The surface this antibody covers, on a lasso peptide biosynthesis PqqD family chaperone from Cellulosilyticum, runs from a largely hydrophobic patch among the helices, across a stretch of strand, to a small acidic loop.

The target sequence is: MKKEKKLFGKEQLTLQSIVIQKKEMYLTDLDEDKVMMDLDSGNYYALNSVGASIWEAIEEAISIEAVVQKLMDEYEVEQDVCTSQVINYLQLLYNSDLIMSMN

The starting antibody Fv is: VH: EVQLVESGGGLVQPGGSLRLSCVASGFTFSDYGMNWVRQAPGKGLEWLSYISDDGSTIYYADSVKGRFTISRDNAKNSMYLQMNSLRAEDTAVYYCVRGDINTLIVSEENYKKSWGQGTLVTVSS VL: DIVMTQSPLSLPVTPGEPASISCRSSQSPSFIRYIYLDWYLQKPGQSPQLLIYLKRLRLSGVPDRFSGSGSGTDFTLKISRVEAEDVGVYYCMQNDNGLTFGQGTRLEIK

Predicted complex (target, then binder):
């Protein structure tokens, strides 16, 4: 299996970006956390419960703004913290080729 | 096979300087962040510094900040630690350690962090 | 400024008996951030070697008598039946903008 590399030149995601999972993953529990497994590559991805909620929220195409709102409805978090952390997290998933941006 | 070979250790007086080198083979060096970790005789492991794959992100432990400088040369598959103003408490075995930080992706190759065999630095009058 | 606190620091064990090592991180949980907790063994005269990553996953070749667990900021390494080859110093390690090690637990056969 090949190491997945960060791709130079990928677009910067914004609140208006529409994202969706690129492929389904096997999700399992690791105590209170989640582990996603890509059976094709054999890669593992460790998520906390919030990361897992984000992954589930993007099972269907959705704007990043809507993901932020969904988390604000579910968790006690300041909007600026939620916004920056969600965008950064989705950018990492996008750079890792785990999600698509639908323009 | 991943190999990391440290060099440049030796005996040096307090206040002196040394430059450590770590030469990598068996993997694409420019794809990975790298670390320096030391272990004083009979003591635990102490992380010292990190440098990202392209060198754009660098961290230091407070114990060495301002005295040590990490750098890398990806064309030579090498990482360096310039150590200045050395003190007796810097006496240790110094390890280079392959490993990125703050990544969501765990490749098979990243499951096993790779350590060199270490190079001894002795700071003594 | 993360501190990893291990307990106990010295662990004499009779061969065949279980052993348990605790590790606590001073890091507060973040909204999305994941705590990457690894366990290392440094055998006498050797470089440290990885045993457990992501708090519970054994590296290939590590015997199944080793198990890891934890939640929040509290983590545990267990050895179900200690063997002579398990002697060494065990470190927990957290990877977050650097590598932070616990103080080490010296496991010895008594």
């Amino acid at each position: 299996m090949k190491k997945e590399k960060k791709l130079f030149g990928k677009e910067q995601l914004t609140l208006q970006s529409i994202v969706i999972q690129k492929k389904e993953m096997y999700l399992t529990d690791l105590d209170e956390d989640k582990v996603m497994m890509d059976l094709d590559s054999g890669n593992y991805y460790a998520l906390n419960s919030v990361g897992a909620s984000i992954w589930e929220a993007i099972e269907e195409a959705i704007s990043i703004e809507a993901v932020v709102q969904k988390l604000m409805d579910e968790y006690e978090v300041e909007q600026d913290v939620c916004t920056s952390q969600v965008i950064n997290y989705l950018q990492l998933l996008y750079n890792s080729d785990l999600i698509m941006s639908m323009n | 096979e991943v190999q990391l070979v440290e060099s440049g250790g030796g005996l040096v007086q307090p206040g002196g300087s040394l430059r450590l080198s770590c030469v990598a083979s068996g993997f694409t060096f420019s794809d990975y962040g790298m670390n320096w970790v030391r272990q004083a005789p009979g003591k635990g492991l102490e992380w010292l510094s990190y440098i990202s794959d392209d060198g754009s992100t660098i961290y230091y432990a407070d114990s060495v900040k301002g005295r040590f400088t990490i750098s890398r040369d990806n064309a030579k598959n090498s990482m360096y630690l310039q150590m200045n103003s050395l003190r007796a408490e810097d006496t240790a075995v110094y390890y280079c350690v392959r490993g990125d930080i703050n990544t969501l992706i765990v490749s098979e190759e990243n499951y096993k962090k790779s350590w060199g065999q270490g190079t001894l630095v002795t700071v003594s009058s | 400024d993360i501190v990893m606190t291990q307990s106990p620091l010295s662990l004499p064990v009779t061969p065949g008996e279980p052993a348990s090592i605790s590790c606590r991180s001073s890091q507060s949980p973040s909204f999305i951030r994941y705590i990457y907790l690894d366990w290392y063994l440094q055998k006498p005269g050797q470089s440290p070697q990885l045993l457990i990553y992501l708090k519970r996953l054994r590296l290939s070749g590590v015997p199944d008598r080793f198990s890891g667990s934890g939640s929040g900021t509290d983590f545990t390494l267990k050895i179900s039946r200690v063997e002579a080859e398990d002697v060494g110093v065990y470190y927990c390690m957290q990877n977050d903008n650097g590598l932070t090690f616990g103080q080490g637990t010296r496991l010895e056969i008594k």

Every structure here is a model, and each effect on binding comes from a computed assessment of the interface, not an experiment. Antibody residues are marked HC or LC for heavy or light chain and numbered sequentially along each; unmarked residues belong to the target.

At the outset, CDR-L1 lays LC F31 and LC I32 against the helical patch, CDR-H3 reaches Y44, Y45 and the helix bearing Y89, and CDR-L2 lies near L30 and D33.

Step 1 combines HC Y111I, LC F31Y and LC Y34F, and underperforms the starting design in silico. LC F31 normally sits among V50, L71, Y75, V77 and C82, while LC Y34 lies over D33 and A46 to N48; HC Y111 has no lasting contact. The variant cannot be placed reliably, so its contacts are unknown, but a hydroxyl may be awkward in the mostly apolar pocket around LC F31.

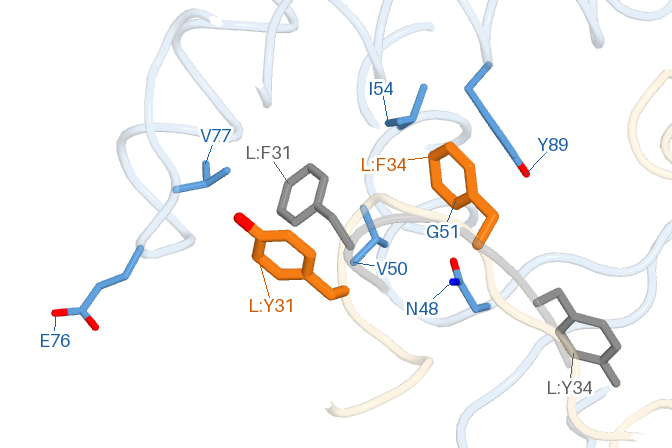
LC F31Y and LC Y34F near N48, V50, V77 and Y89, with old side chains in gray, new ones in orange and target residues in blue. These views use one predicted model apiece and draw its polar contacts as dashes; only those that persist from model to model count as bonds in the text.

Step 2 makes HC D31S, HC Y111N and LC F31Y, and the modelled interface deteriorates, again without a trustworthy pose. HC D31, in CDR-H1, only grazes K3 and K5 to begin with. The recurring tyrosine is the natural suspect, though it is not tested alone.

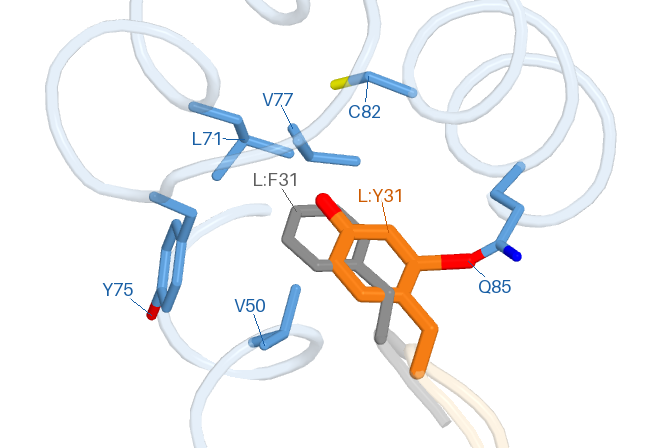
LC F31Y with V50, L71, Y75, V77 and C82.

Step 3, LC F31A with LC R56Q, is predicted to be harmful. No dependable pose emerges. Alanine would leave the pocket largely empty, and glutamine removes the charge from a CDR-L2 residue that rests on L30, next to the acidic loop. Either could contribute.

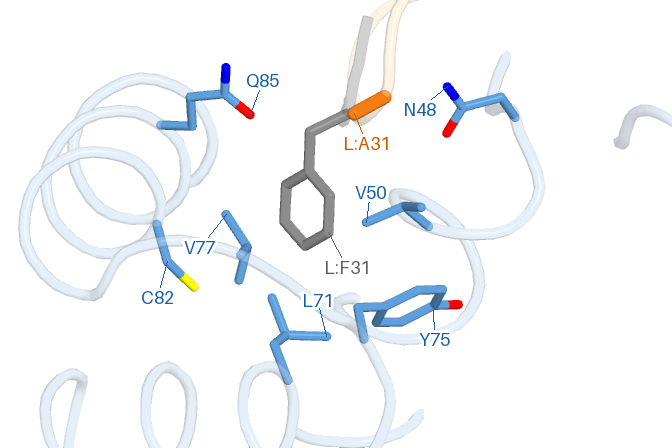
LC F31A with N48, V50, L71, Y75, V77 and C82.

In step 4, HC Y111F and LC F31W are predicted to be harmless, performing about as well as the starting design, which is retained. HC F111 is as disengaged as the tyrosine. LC W31 touches the same pocket residues as phenylalanine, although the backbone hydrogen bond to N48 is gone. The pocket seems to have room for a larger ring, so bulk alone is unlikely to be tyrosine's problem.

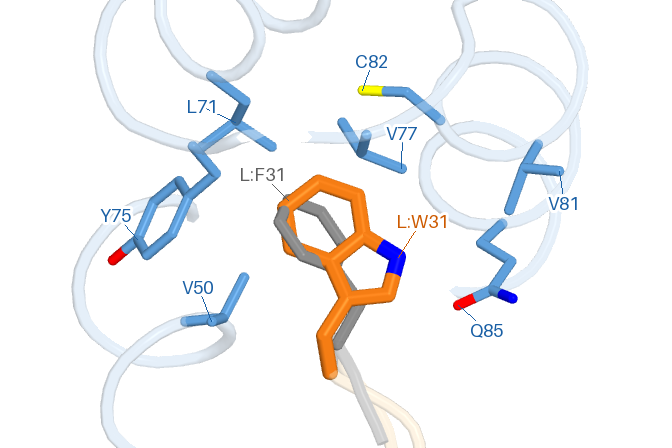
LC F31W with V50, L71, Y75, V77, V81 and C82.

With HC D31I, HC Y32E and LC F31Y, step 5 underperforms in silico and has no reliable placement. Neither CDR-H1 position has much hold on the target beforehand. Tyrosine in the pocket has now fared poorly with different partners, which strengthens the suspicion about its hydroxyl.

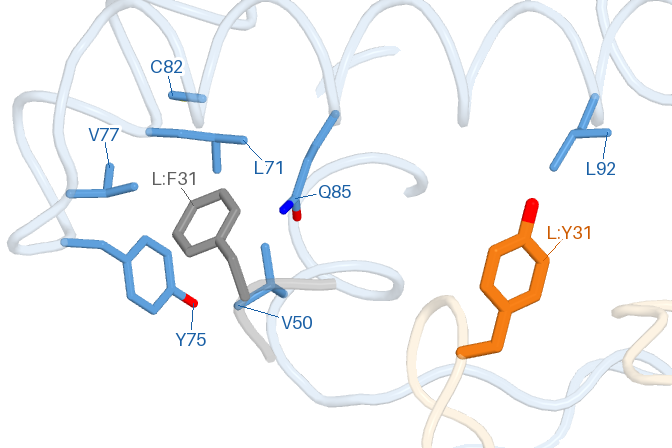
LC F31Y, laid onto the earlier design's pose, with V50, L71, Y75, V77 and C82.

Step 6 pairs HC I105T with LC I32E, and the modelled interface deteriorates sharply. HC I105 ordinarily leans on Y45, and LC I32 nestles among V50, I54, Q85, V86 and Y89. The new pose is uncertain, but both replacements put polar groups into hydrophobic contacts, and burying a carboxylate would be particularly costly.

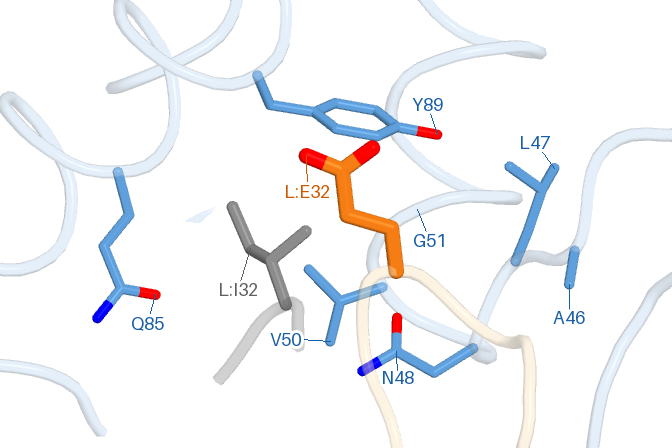
LC I32E, laid onto the earlier design's pose, with N48, V50, Q85 and Y89.

Step 7 brings LC F31V and LC Y36H, a pair predicted to be harmful that leaves the pose unresolved. LC Y36 only brushes A46, so the pocket is the likelier source of trouble. Valine is hydrophobic but, like alanine, probably too short to reach what the ring reaches.

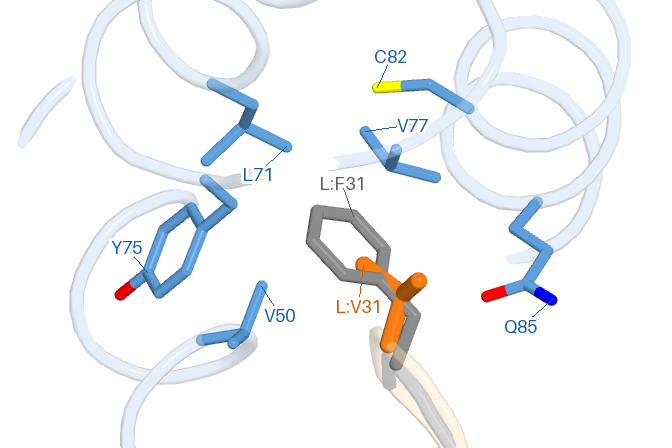
LC F31V with V50, L71, Y75, V77 and C82.

In step 8, HC V106M with LC Y34P outperforms the starting design in silico and becomes the best design so far. HC M106 keeps the valine's packing and main-chain hydrogen bond with Y44. LC P34 gives up D33 but stays against A46, L47 and N48. These contacts do not explain the gain. Proline may stiffen CDR-L1 in a useful shape, or the longer methionine may fit the strand better.

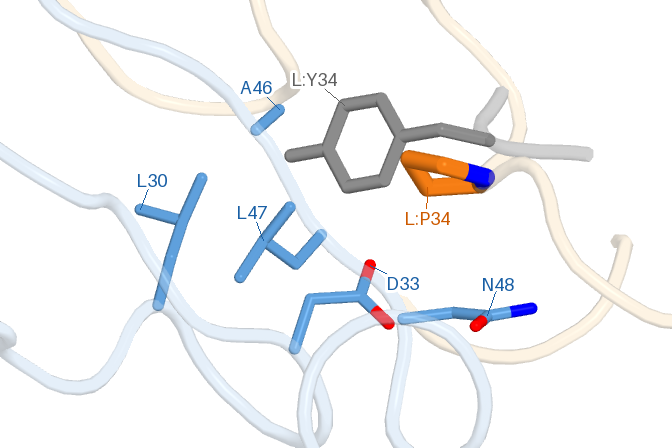
LC Y34P with D33, A46, L47 and N48.

Step 9 adds HC T103K and LC R33F; the modelled interface improves, and both are carried forward. The arginine by now only skims N48, whereas LC F33 lies against N88, Y89 and L92, a helix face well suited to an aromatic ring. The antibody also shifts: HC I105 leaves N43, and HC N102 settles on L92, hydrogen bonding to its backbone and to S96. HC position 103 has no persistent contact before or after, so the ring is the more plausible cause, though the pair is not separated.

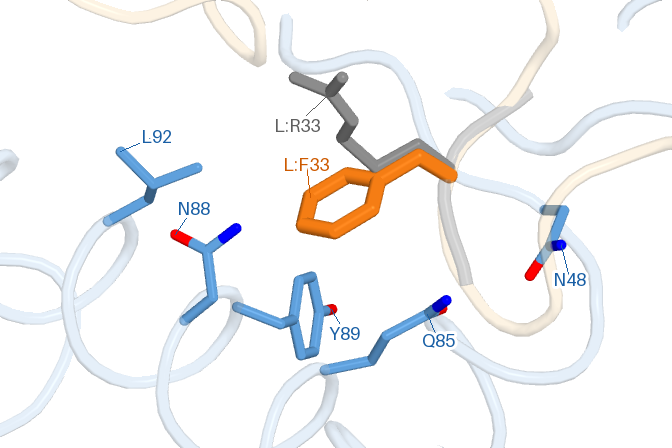
LC R33F with N48, N88, Y89 and L92.

Step 10 tries LC I32P, LC P34L and LC R56K, and underperforms the best design so far by a wide margin in silico. LC P32 loses the isoleucine's packing on I54, V86 and Y89, its bond to Q85 and its main-chain pairing with N48, which fits a residue with no amide hydrogen and little reach. LC L34 only grazes the strand on which proline sat. LC K56 preserves the arginine's salt bridge to D31, so the damage probably lies in CDR-L1. The pose moves too, pulling HC N102 off L92.

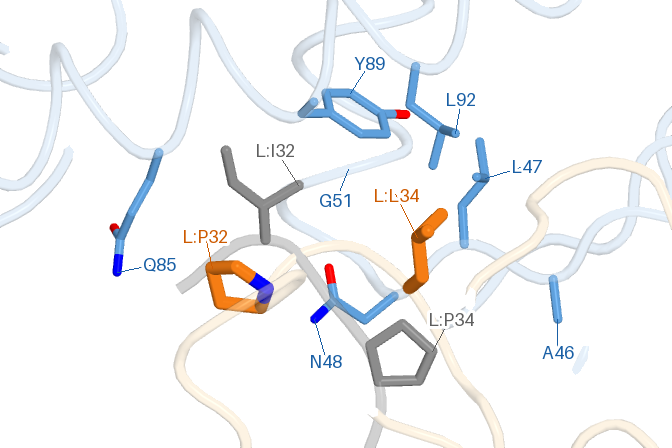
LC I32P and LC P34L with A46, L47, N48, Q85 and Y89.

Step 11, comprising HC I101V, LC S30T and LC R56T, is predicted to be helpful and becomes the best design so far. LC T56 trades the arginine's salt bridge with D31 for a hydrogen bond, and LC L57 takes over the packing on L30, so a positive charge appears dispensable here. LC T30 loses the serine's bonds to N48 and Q85, and HC position 101 stays out of contact. Nearby, LC F33 gains a backbone bond to N48 but leaves N88, while LC F31 and LC I32 each shed a backbone bond. No single change clearly accounts for the gain.

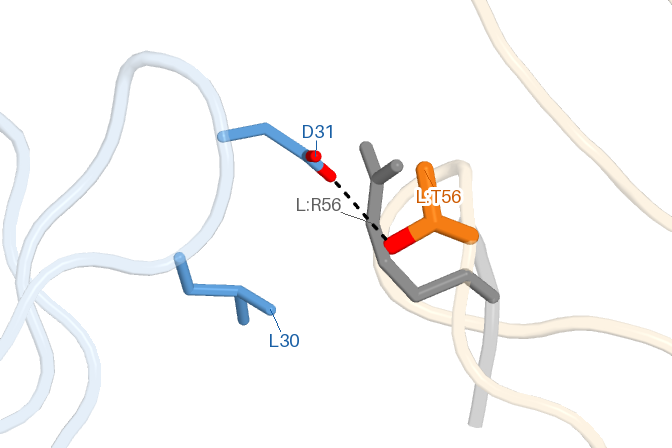
LC R56T with L30 and D31.

Step 12 makes LC T30S, LC K55L and LC L57H, and the modelled interface deteriorates. LC K55 had formed salt bridges with E32 and D33, and leucine finds nothing to hold there. LC H57 exchanges the packing on L30 for a hydrogen bond to D33, and LC T56 lets go of D31. LC S30 recovers its bond to Q85, but that does not compensate. The lost charge pairing is a likely cost.

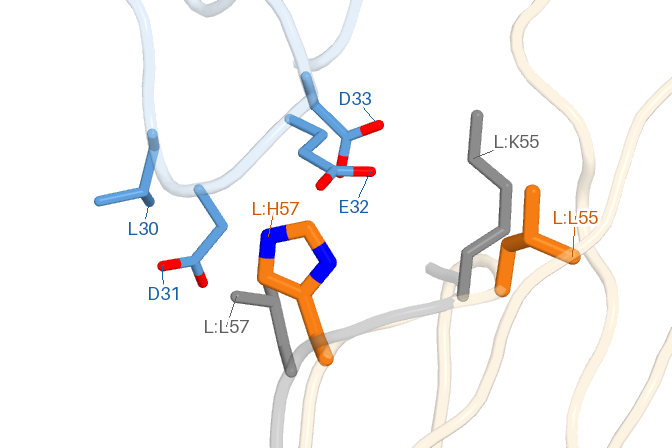
LC L57H and LC K55L with L30, D31, E32 and D33.

In step 13, HC L104G with LC L57I is predicted to be very harmful. LC I57 still rests on L30, but glycine loses the leucine's packing on Y89, L92 and L93 and its main-chain bond with A46. As the pose shifts, HC N102 releases S96 and HC M106 comes off V35 and Y45, with only some new light-chain packing on A46 in return. I read HC L104 as an anchor that positions the rest of CDR-H3.

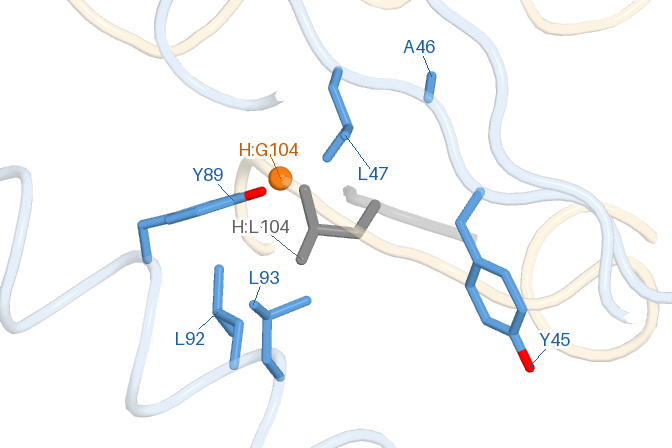
HC L104G with A46, Y89, L92 and L93.

Step 14 shortens two side chains, through LC I32V and LC L54V, and underperforms badly in silico. LC V32 keeps the backbone bonds to N48 and Q85 but no longer reaches V86, and LC V54 loses a marginal touch on A46. The antibody shifts, breaking the contacts of LC F33 with N48, LC T56 with D31 and LC L57 with L30. The site may need isoleucine's full length, though the CDR-L2 replacement could share the blame.

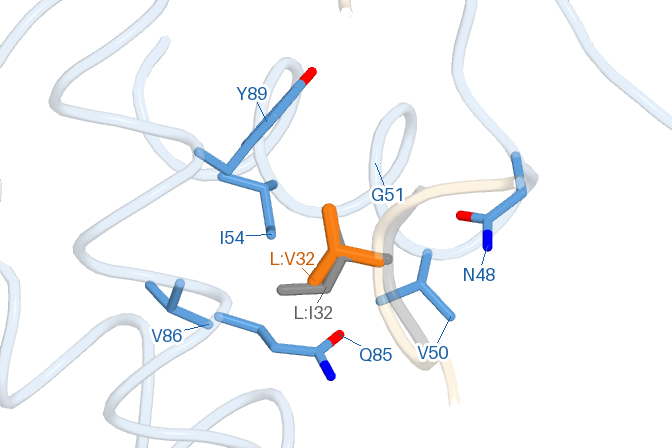
LC I32V with N48, I54, Q85, V86 and Y89.

With HC D31S and LC P34V in step 15, the modelled interface deteriorates severely and no convincing pose remains. HC D31 has no stable contact by this stage, whereas LC P34 sits on A46 and L47. Since neither the leucine nor the valine variant holds up, proline may offer a backbone constraint that hydrophobicity cannot replace.

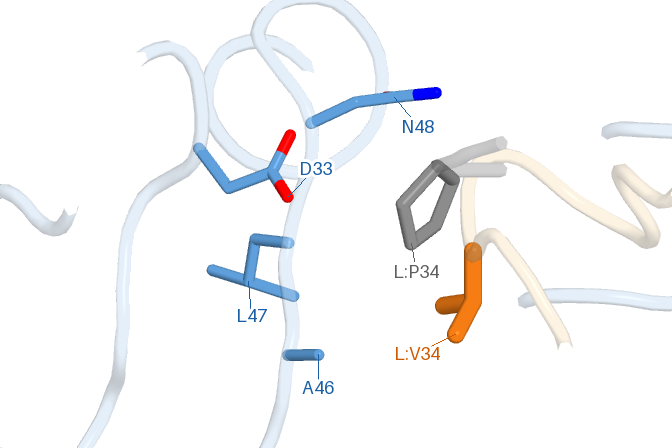
LC P34V with D33, A46, L47 and N48.

The best design overall is the one from step 11, carrying HC I101V, HC T103K, HC V106M, LC S30T, LC R33F, LC Y34P and LC R56T. It has a confidently modelled interface and far outperforms the starting design in silico.

Its sequence is: VH: EVQLVESGGGLVQPGGSLRLSCVASGFTFSDYGMNWVRQAPGKGLEWLSYISDDGSTIYYADSVKGRFTISRDNAKNSMYLQMNSLRAEDTAVYYCVRGDVNKLIMSEENYKKSWGQGTLVTVSS VL: DIVMTQSPLSLPVTPGEPASISCRSSQSPTFIFPIYLDWYLQKPGQSPQLLIYLKTLRLSGVPDRFSGSGSGTDFTLKISRVEAEDVGVYYCMQNDNGLTFGQGTRLEIK

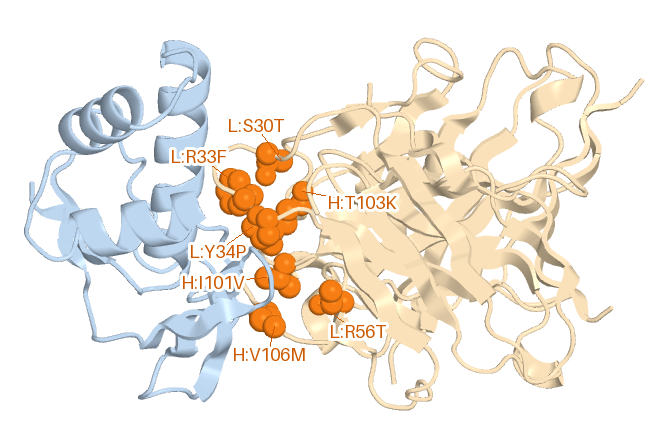
The final complex, with the target in pale blue, the antibody in pale orange and side chains that differ from the start as orange spheres.

Allowing that the replacements always come in groups, the predictions favor a binder that fills this target's helical patch with well-fitting hydrophobic side chains. That means phenylalanine, or perhaps tryptophan, at LC 31 in the pocket by L71 and V77, isoleucine at LC 32 reaching I54 and V86, and both phenylalanine at LC 33 and leucine at HC 104 against Y89 and L92. Along the strand they favor proline at LC 34, hydrophobic residues at HC 105 and HC 106, and backbone hydrogen bonds to Y44, A46 and the adjoining N48. Polar groups suit the edges, with asparagine at HC 102 for S96, lysine at LC 55 for E32 and D33, and threonine at LC 56 for D31, beside a leucine at LC 57 covering L30. They argue against tyrosine or small residues at LC 31, charge, proline or a shorter side chain at LC 32, leucine or valine at LC 34, glycine at HC 104, and removing the lysine that faces the acidic loop.